User: This peptidyl-prolyl cis-trans isomerase presents an aromatic, oily pocket with charged and polar groups around its rim. How can a nanobody satisfy both?

Target: MSFGQRDYDRTKPEIDFPGETPPTELVVEDLIEGSGPAVEAGSRVQVHYVGVAWSTGEEFDASWNRGTPLPLTVGVGQVIAGWDQGLLGMKVGGRRRLEIPPHLGYGARGAGSAIGPNETLIFVCDLVSVD

Starting nanobody: QVQLVESGGGSVQAGGSLRLSCAASGRTFIINYMAWFRQAPGKERENVAVIDIRDGSTYYAESVKGRFTISRDNAKNTVYLQMNSLKPEDTAVYYCAAAYRLARNIGSPRSYAYWGQGTQVTVSS

Computed backbone of the complex, before any changes:
Amino acid sequence: MSFGQRDYDRTKPEIDFPGETPPTELVVEDLIEGSGPAVEAGSRVQVHYVGVAWSTGEEFDASWNRGTPLPLTVGVGQVIAGWDQGLLGMKVGGRRRLEIPPHLGYGARGAGSAIGPNETLIFVCDLVSVD
Amino acid sequence: QVQLVESGGGSVQAGGSLRLSCAASGRTFIINYMAWFRQAPGKERENVAVIDIRDGSTYYAESVKGRFTISRDNAKNTVYLQMNSLKPEDTAVYYCAAAYRLARNIGSPRSYAYWGQGTQVTVSS
């Protein structure tokens, strides 16, 4: 017997092109408000996301391209600080835009070839589930 | 989830070599970094080496540079630590660890979501 697993039924979002001046602090904007349990520090979550670099507008990563959300524990340093801070208070089923200045992202070091030094990041994150 | 199993630990005299292995299984496509940490009795767990499994970049603790080499066999989802010119100070439990794609502080144990059970390395003088 197979049960229909509840597929996440939203699709990969488009990220609006940013303005000319990147933010100096974390910017958090709910695009879709969820109605499930809210994220707290220590919450174990599954998150779909797409990320683009502010300076180029180019996508550097997306869980949608892999077909499965990223599991993580929020607020414990498993991911960049912009996520640890920016996901707090999200509710299941919600979609949130994050604009993450470099000090809450990858700083002066960057990450690989896709994220250069002092890069501002834009994510759109879907909270798929909270354990 | 992801499971990590270490092997290759043991006892060796100073100046000797050992090779540790860490086999990863499960949902390994969510992992971007694999690393070796070690913990000697009474000390905090410390990073030894990290490999970025996307581009092969490696990072080493200063105390092991030139002696230890981290490498990966992509076909086997296995990471190795070749330890040469071993010293009594290298005696510790060695742990394999794995971190997600969005990790930043790859030298910190808190960035790692998955851990093996550890393998003992003992270097006698």
């Amino acid at each position: 017997m197979s049960f229909g697993q509840r597929d996440y039924d939203r699709t990969k979002p488009e990220i609006d092109f940013p303005g000319e001046t990147p933010p100096t602090e974390l910017v958090v904007e709910d695009l879709i408000e969820g109605s499930g349990p809210a994220v707290e520090a220590g919450s174990r979550v599954q998150v779909h996301y797409v990320g683009v670099a502010w300076s180029t507008g180019e996508e550097f990563d997306a869980s949608w391209n892999r077909g499965t959300p990223l599991p993580l524990t929020v607020g414990v340093g498993q991911v960049i600080a912009g996520w640890d801070q920016g996901l707090l208070g999200m509710k299941v089923g919600g979609r949130r835009r994050l604009e993450i200045p470099p000090h809450l992202g990858y700083g002066a070091r960057g990450a690989g070839s896709a994220i250069g030094p002092n890069e501002t990041l834009i994510f759109v994150c879907d909270l798929v589930s909270v354990d | 989830q992801v499971q990590l199993v270490e092997s290759g630990g043991g006892s060796v005299q100073a100046g000797g070599s050992l090779r540790l292995s860490c086999a990863a299984s499960g949902r390994t496509f969510i992992i971007n970094y694999m690393a070796w940490f070690r913990q000697a009795p009474g000390k905090e767990r410390e990073n030894v080496a990290v490999i970025d499994i996307r581009d092969g970049s490696t990072y080493y603790a200063e105390s092991v540079k030139g002696r230890f080499t981290i490498s990966r066999d992509n076909a086997k989802n296995t990471v190795y630590l070749q330890m040469n010119s071993l010293k009594p100070e290298d005696t510790a439990v060695y742990y394999c660890a794995a971190a997600y794609r969005l990790a930043r502080n790859i030298g910190s144990p808190r960035s790692y979501a998955y851990w093996g059970q550890g393998t003992q390395v003992t270097v006698s003088s």

Expert: It has to bury nonpolar surface while finding partners for the polar groups it covers. All structures and binding effects here are computed, so however plausible, they remain unmeasured. Numbering runs sequentially along each chain, with no antibody scheme. Each step swaps nanobody residues in the template, the best design so far.

User: In CDR3, R104 lies against target G105 and Y106 and hydrogen-bonds to the backbone of H103 and G105. What does R104L do?

Expert: It ranks worse, and no reliable pose emerges. Leucine's side chain cannot donate those hydrogen bonds, which may explain the loss.

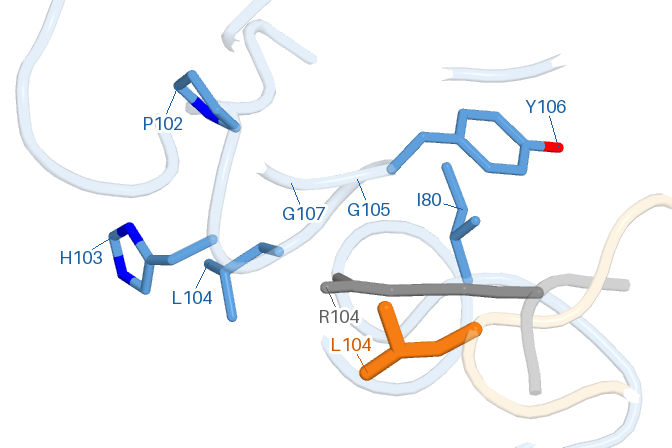
R104L overlaid on the earlier pose near target H103, G105 and Y106, with the old side chain gray, the new orange and the target blue. In every panel, a dashed line is a polar contact in that particular model; the text follows the consensus of the predictions, so the two can differ.

User: G107, also in CDR3, has no stable contact with the target. What about G107F?

Expert: Predicted binding is greatly improved, and this becomes the template. F107 makes no lasting contact either, but nanobody R101 moves away from the like charge of target R66, settles against D61 and gains a backbone hydrogen bond to Y106. Nanobody L102 adds contact with target I80. Replacing a flexible glycine may steady the loop.

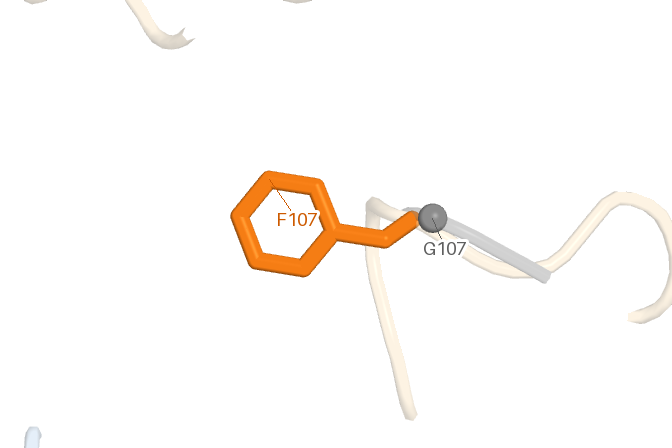
G107F, with no target residue near enough to draw.

User: Nanobody S111 hydrogen-bonds to the backbone of target G77. And S111Q?

Expert: The modelled interface deteriorates sharply, leaving the pose uncertain. Glutamine is probably too long for a bond that serine makes at close range.

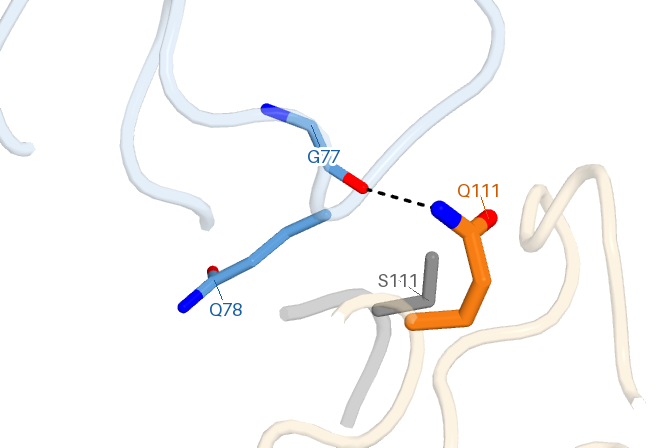
S111Q beside target G77 and Q78.

User: Next door, R110 grazes target V76, G77 and Q78. Does R110H matter?

Expert: Predicted binding is essentially unchanged, so the template stays. Histidine brushes the same residues, suggesting that arginine's charge contributes little here.

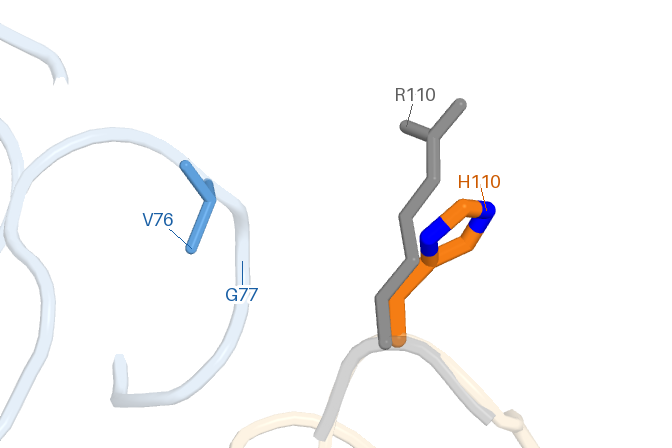
R110H near target V76 and G77.

User: CDR3's Y114 only skims target P71. How does Y114R fare?

Expert: Far worse in the ranking, with no dependable placement. So faint a contact doesn't explain that; perhaps the ring supports the loop's base.

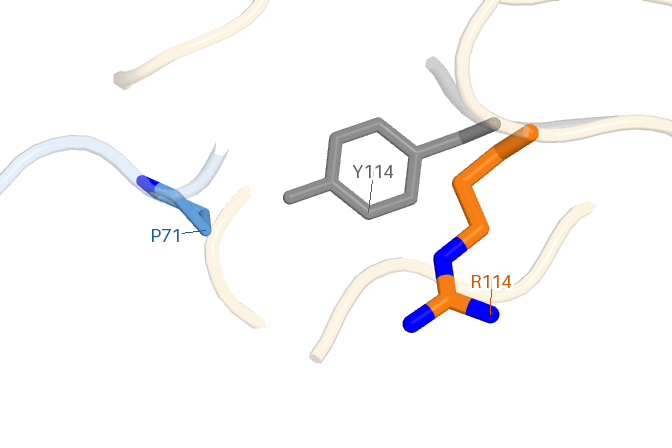
Y114R near target P71.

User: Nanobody L102 sits among target Y49, V79, I80, W83 and F123, its backbone bonded to that of I80. What happens with L102Y?

Expert: The modelled interaction gets much weaker, and the docking is unresolved. This oily pocket probably has no room for a larger ring with a polar tip.

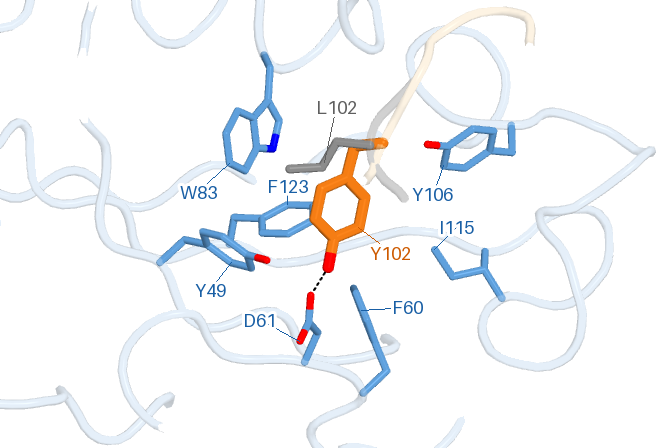
L102Y among target Y49, W83, Y106 and F123.

User: Now I30R with R104Y. CDR1's I30 lightly touches target R66, L70 and P71. In this template, R104 lies along target G77, V79, I80 and A81, hydrogen-bonds to V79's backbone and forms a salt bridge with D84.

Expert: The pair ranks far worse and yields no trustworthy pose. Tyrosine, like leucine earlier, removes the charge at 104, while R30 could repel target R66. Either swap could be responsible.

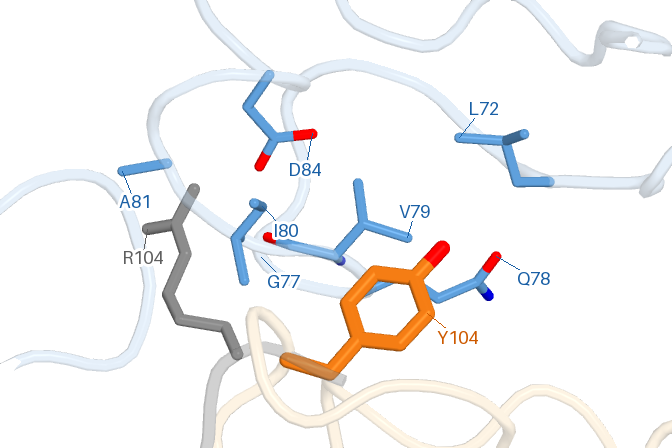
R104Y overlaid on the earlier pose beside target V79, I80, A81 and D84.

User: In CDR1, Y33 just reaches target A111 and G112. What comes of Y33T?

Expert: Predicted binding is greatly reduced, and the model cannot settle on a pose. The slight contacts offer little explanation, though the ring might brace neighbouring loops.

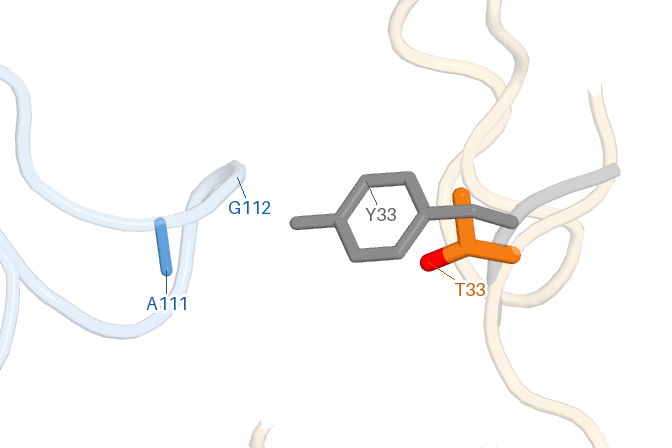
Y33T near target A111 and G112.

User: Take Y100H with R101I. Nanobody Y100 rests on target L70 and P71 and hydrogen-bonds to P71's backbone. R101 forms a salt bridge with target D61, and its backbone bonds to Y106.

Expert: The modelled interaction gets weaker. H100 keeps only target L70, and I101 only the bond to Y106, although nanobody R104 gains a backbone bond with target Q78. Losing the P71 bond, the salt bridge or both is the likely cost.

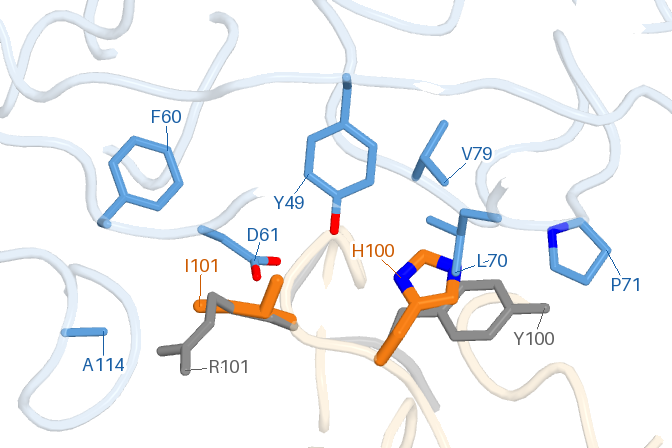
Y100H and R101I near target D61, L70 and P71.

User: CDR1's F29 leans on target R66. What about F29T?

Expert: The modelled interface improves, giving a new template. T29 hardly meets R66, but nanobody I30 now nestles against target R66 and L70. The smaller side chain may let its neighbour approach.

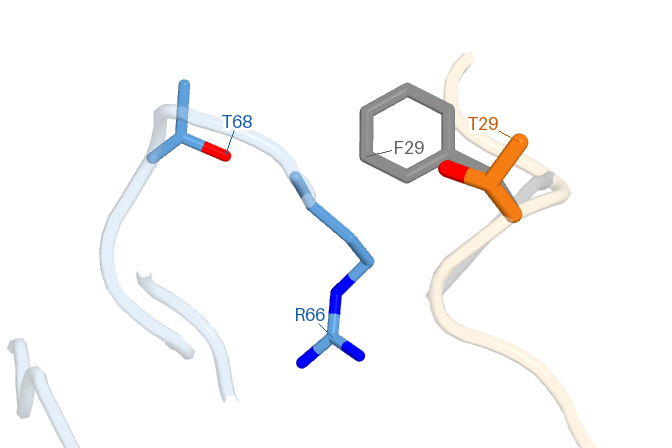
F29T beside target R66 and T68.

User: In CDR2, D55 brushes target G112 and S113. And D55N?

Expert: It ranks far worse. N55 has no persistent contact, and nanobody I30 and L102 lose their hold on target R66 and I80, respectively. The two side chains are similar in size, so aspartate's charge or hydrogen-bond acceptance may help position the loops.

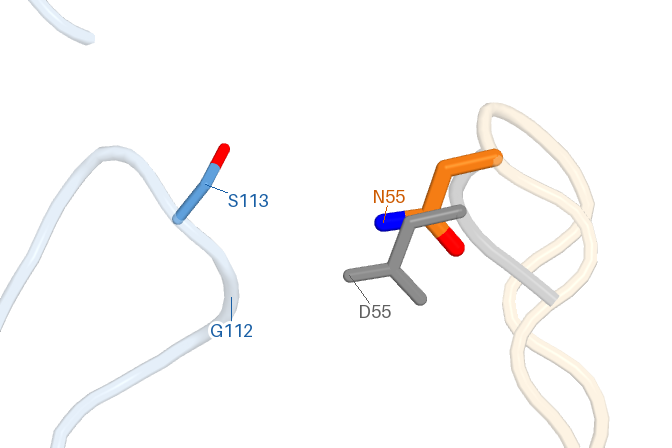
D55N near target G112 and S113.

User: CDR3's I106 has only a glancing contact with target R109. What does I106P do?

Expert: The modelled interface deteriorates markedly. Proline keeps that touch, but nanobody R101 comes near target R66's like charge again, and L102 and R104 slip from target I80 and G77. Its constrained backbone may distort CDR3.

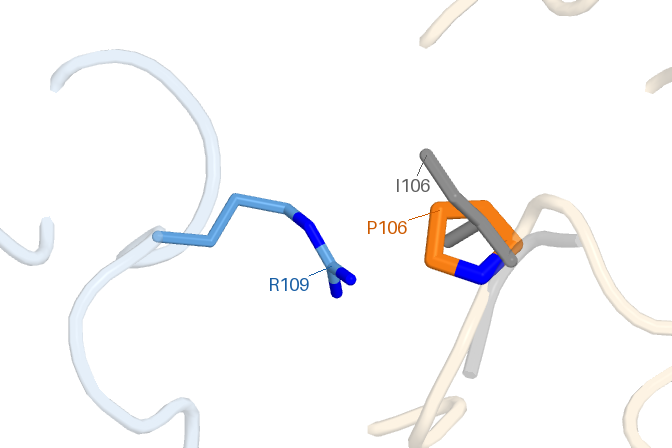
I106P near target R109.

User: Back to nanobody Y100, on target L70 and P71 and bonded to P71's backbone. How about Y100F alone?

Expert: Predicted binding is much reduced. The ring keeps both contacts and adds target L72, but the hydrogen bond disappears, as it does with histidine, and nanobody I30 and L102 lose some packing. The hydroxyl probably fixes the ring's position.

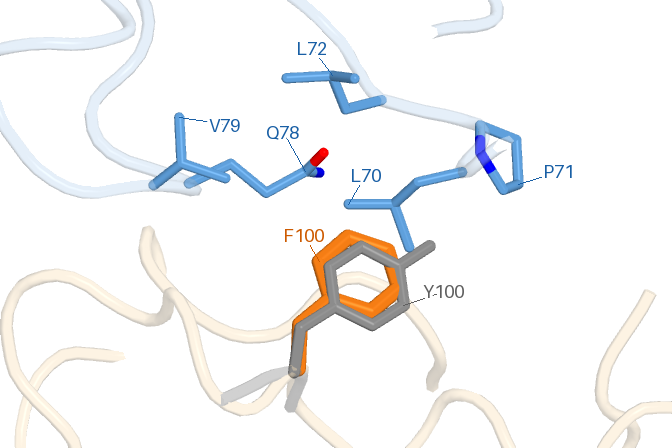
Y100F beside target L70, P71 and L72.

User: Nanobody D52 grazes target G112, and Y114 grazes P71. What follows from D52Q with Y114G?

Expert: A much weaker modelled interaction. Neither new residue holds a contact, nanobody Y100 loses target L70 and the P71 bond, and R101 crowds target R66. This fits a supporting role for Y114, but D52Q could contribute too.

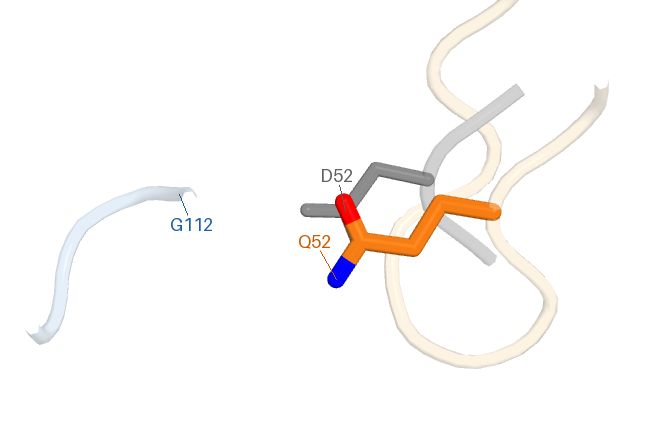
D52Q near target G112.

User: CDR2's R54 has no regular target contact, and CDR3's A113 just touches target Q78. What about R54K with A113E?

Expert: Together they rank better and are kept. K54 still has no steady partner, while E113 forms a salt bridge with target R44 and a hydrogen bond to Q78. Nanobody R104 and S111 also bond to Q78's backbone, though I30 leaves target L70. Glutamate's new partners are a plausible reason, but neither swap is tested alone.

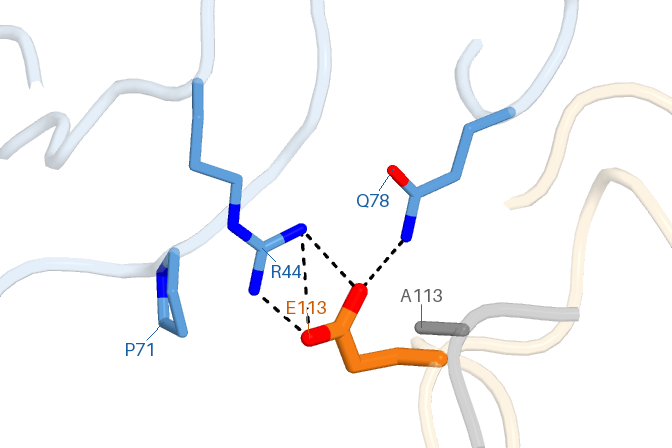
A113E beside target R44, P71 and Q78.

User: Which design is best overall?

Expert: The one carrying F29T, R54K, G107F and A113E. It ranks far better than the start, with a confidently modelled interface.

Final nanobody: QVQLVESGGGSVQAGGSLRLSCAASGRTTIINYMAWFRQAPGKERENVAVIDIKDGSTYYAESVKGRFTISRDNAKNTVYLQMNSLKPEDTAVYYCAAAYRLARNIFSPRSYEYWGQGTQVTVSS

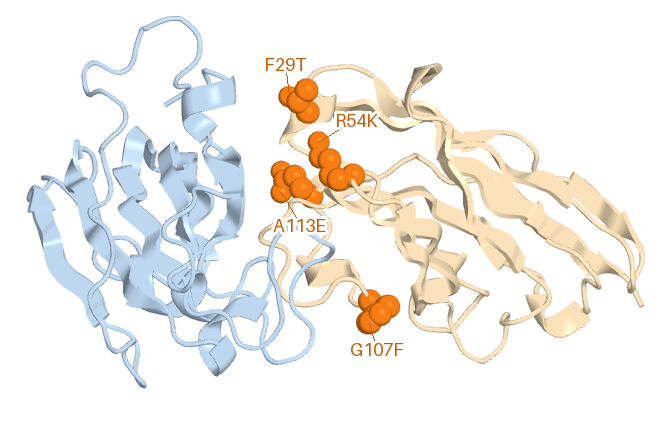
The final complex, with the target pale blue, the nanobody pale orange and the changed side chains as orange spheres.

User: So what does this target want from a binder?

Expert: The predictions favor a CDR3 that places leucine at 102 in the pocket of target Y49, V79, I80, W83 and F123, with complementary charges around it: nanobody R101 for target D61, R104 for D84 and probably E113 for R44. They also favor hydroxyls on nanobody Y100 and S111 for the backbone of target P71 and G77–Q78, and aspartate at 55, which bonds to target S113's backbone in the final model.

Indirect effects count too. On the nanobody, phenylalanine is preferred to glycine at 107, and threonine to phenylalanine at 29, beside I30 on target R66. The predictions argue against a bulky polar ring at 102, a long side chain at 111, proline at 106, and replacing Y33 or Y114 merely because they make so little contact.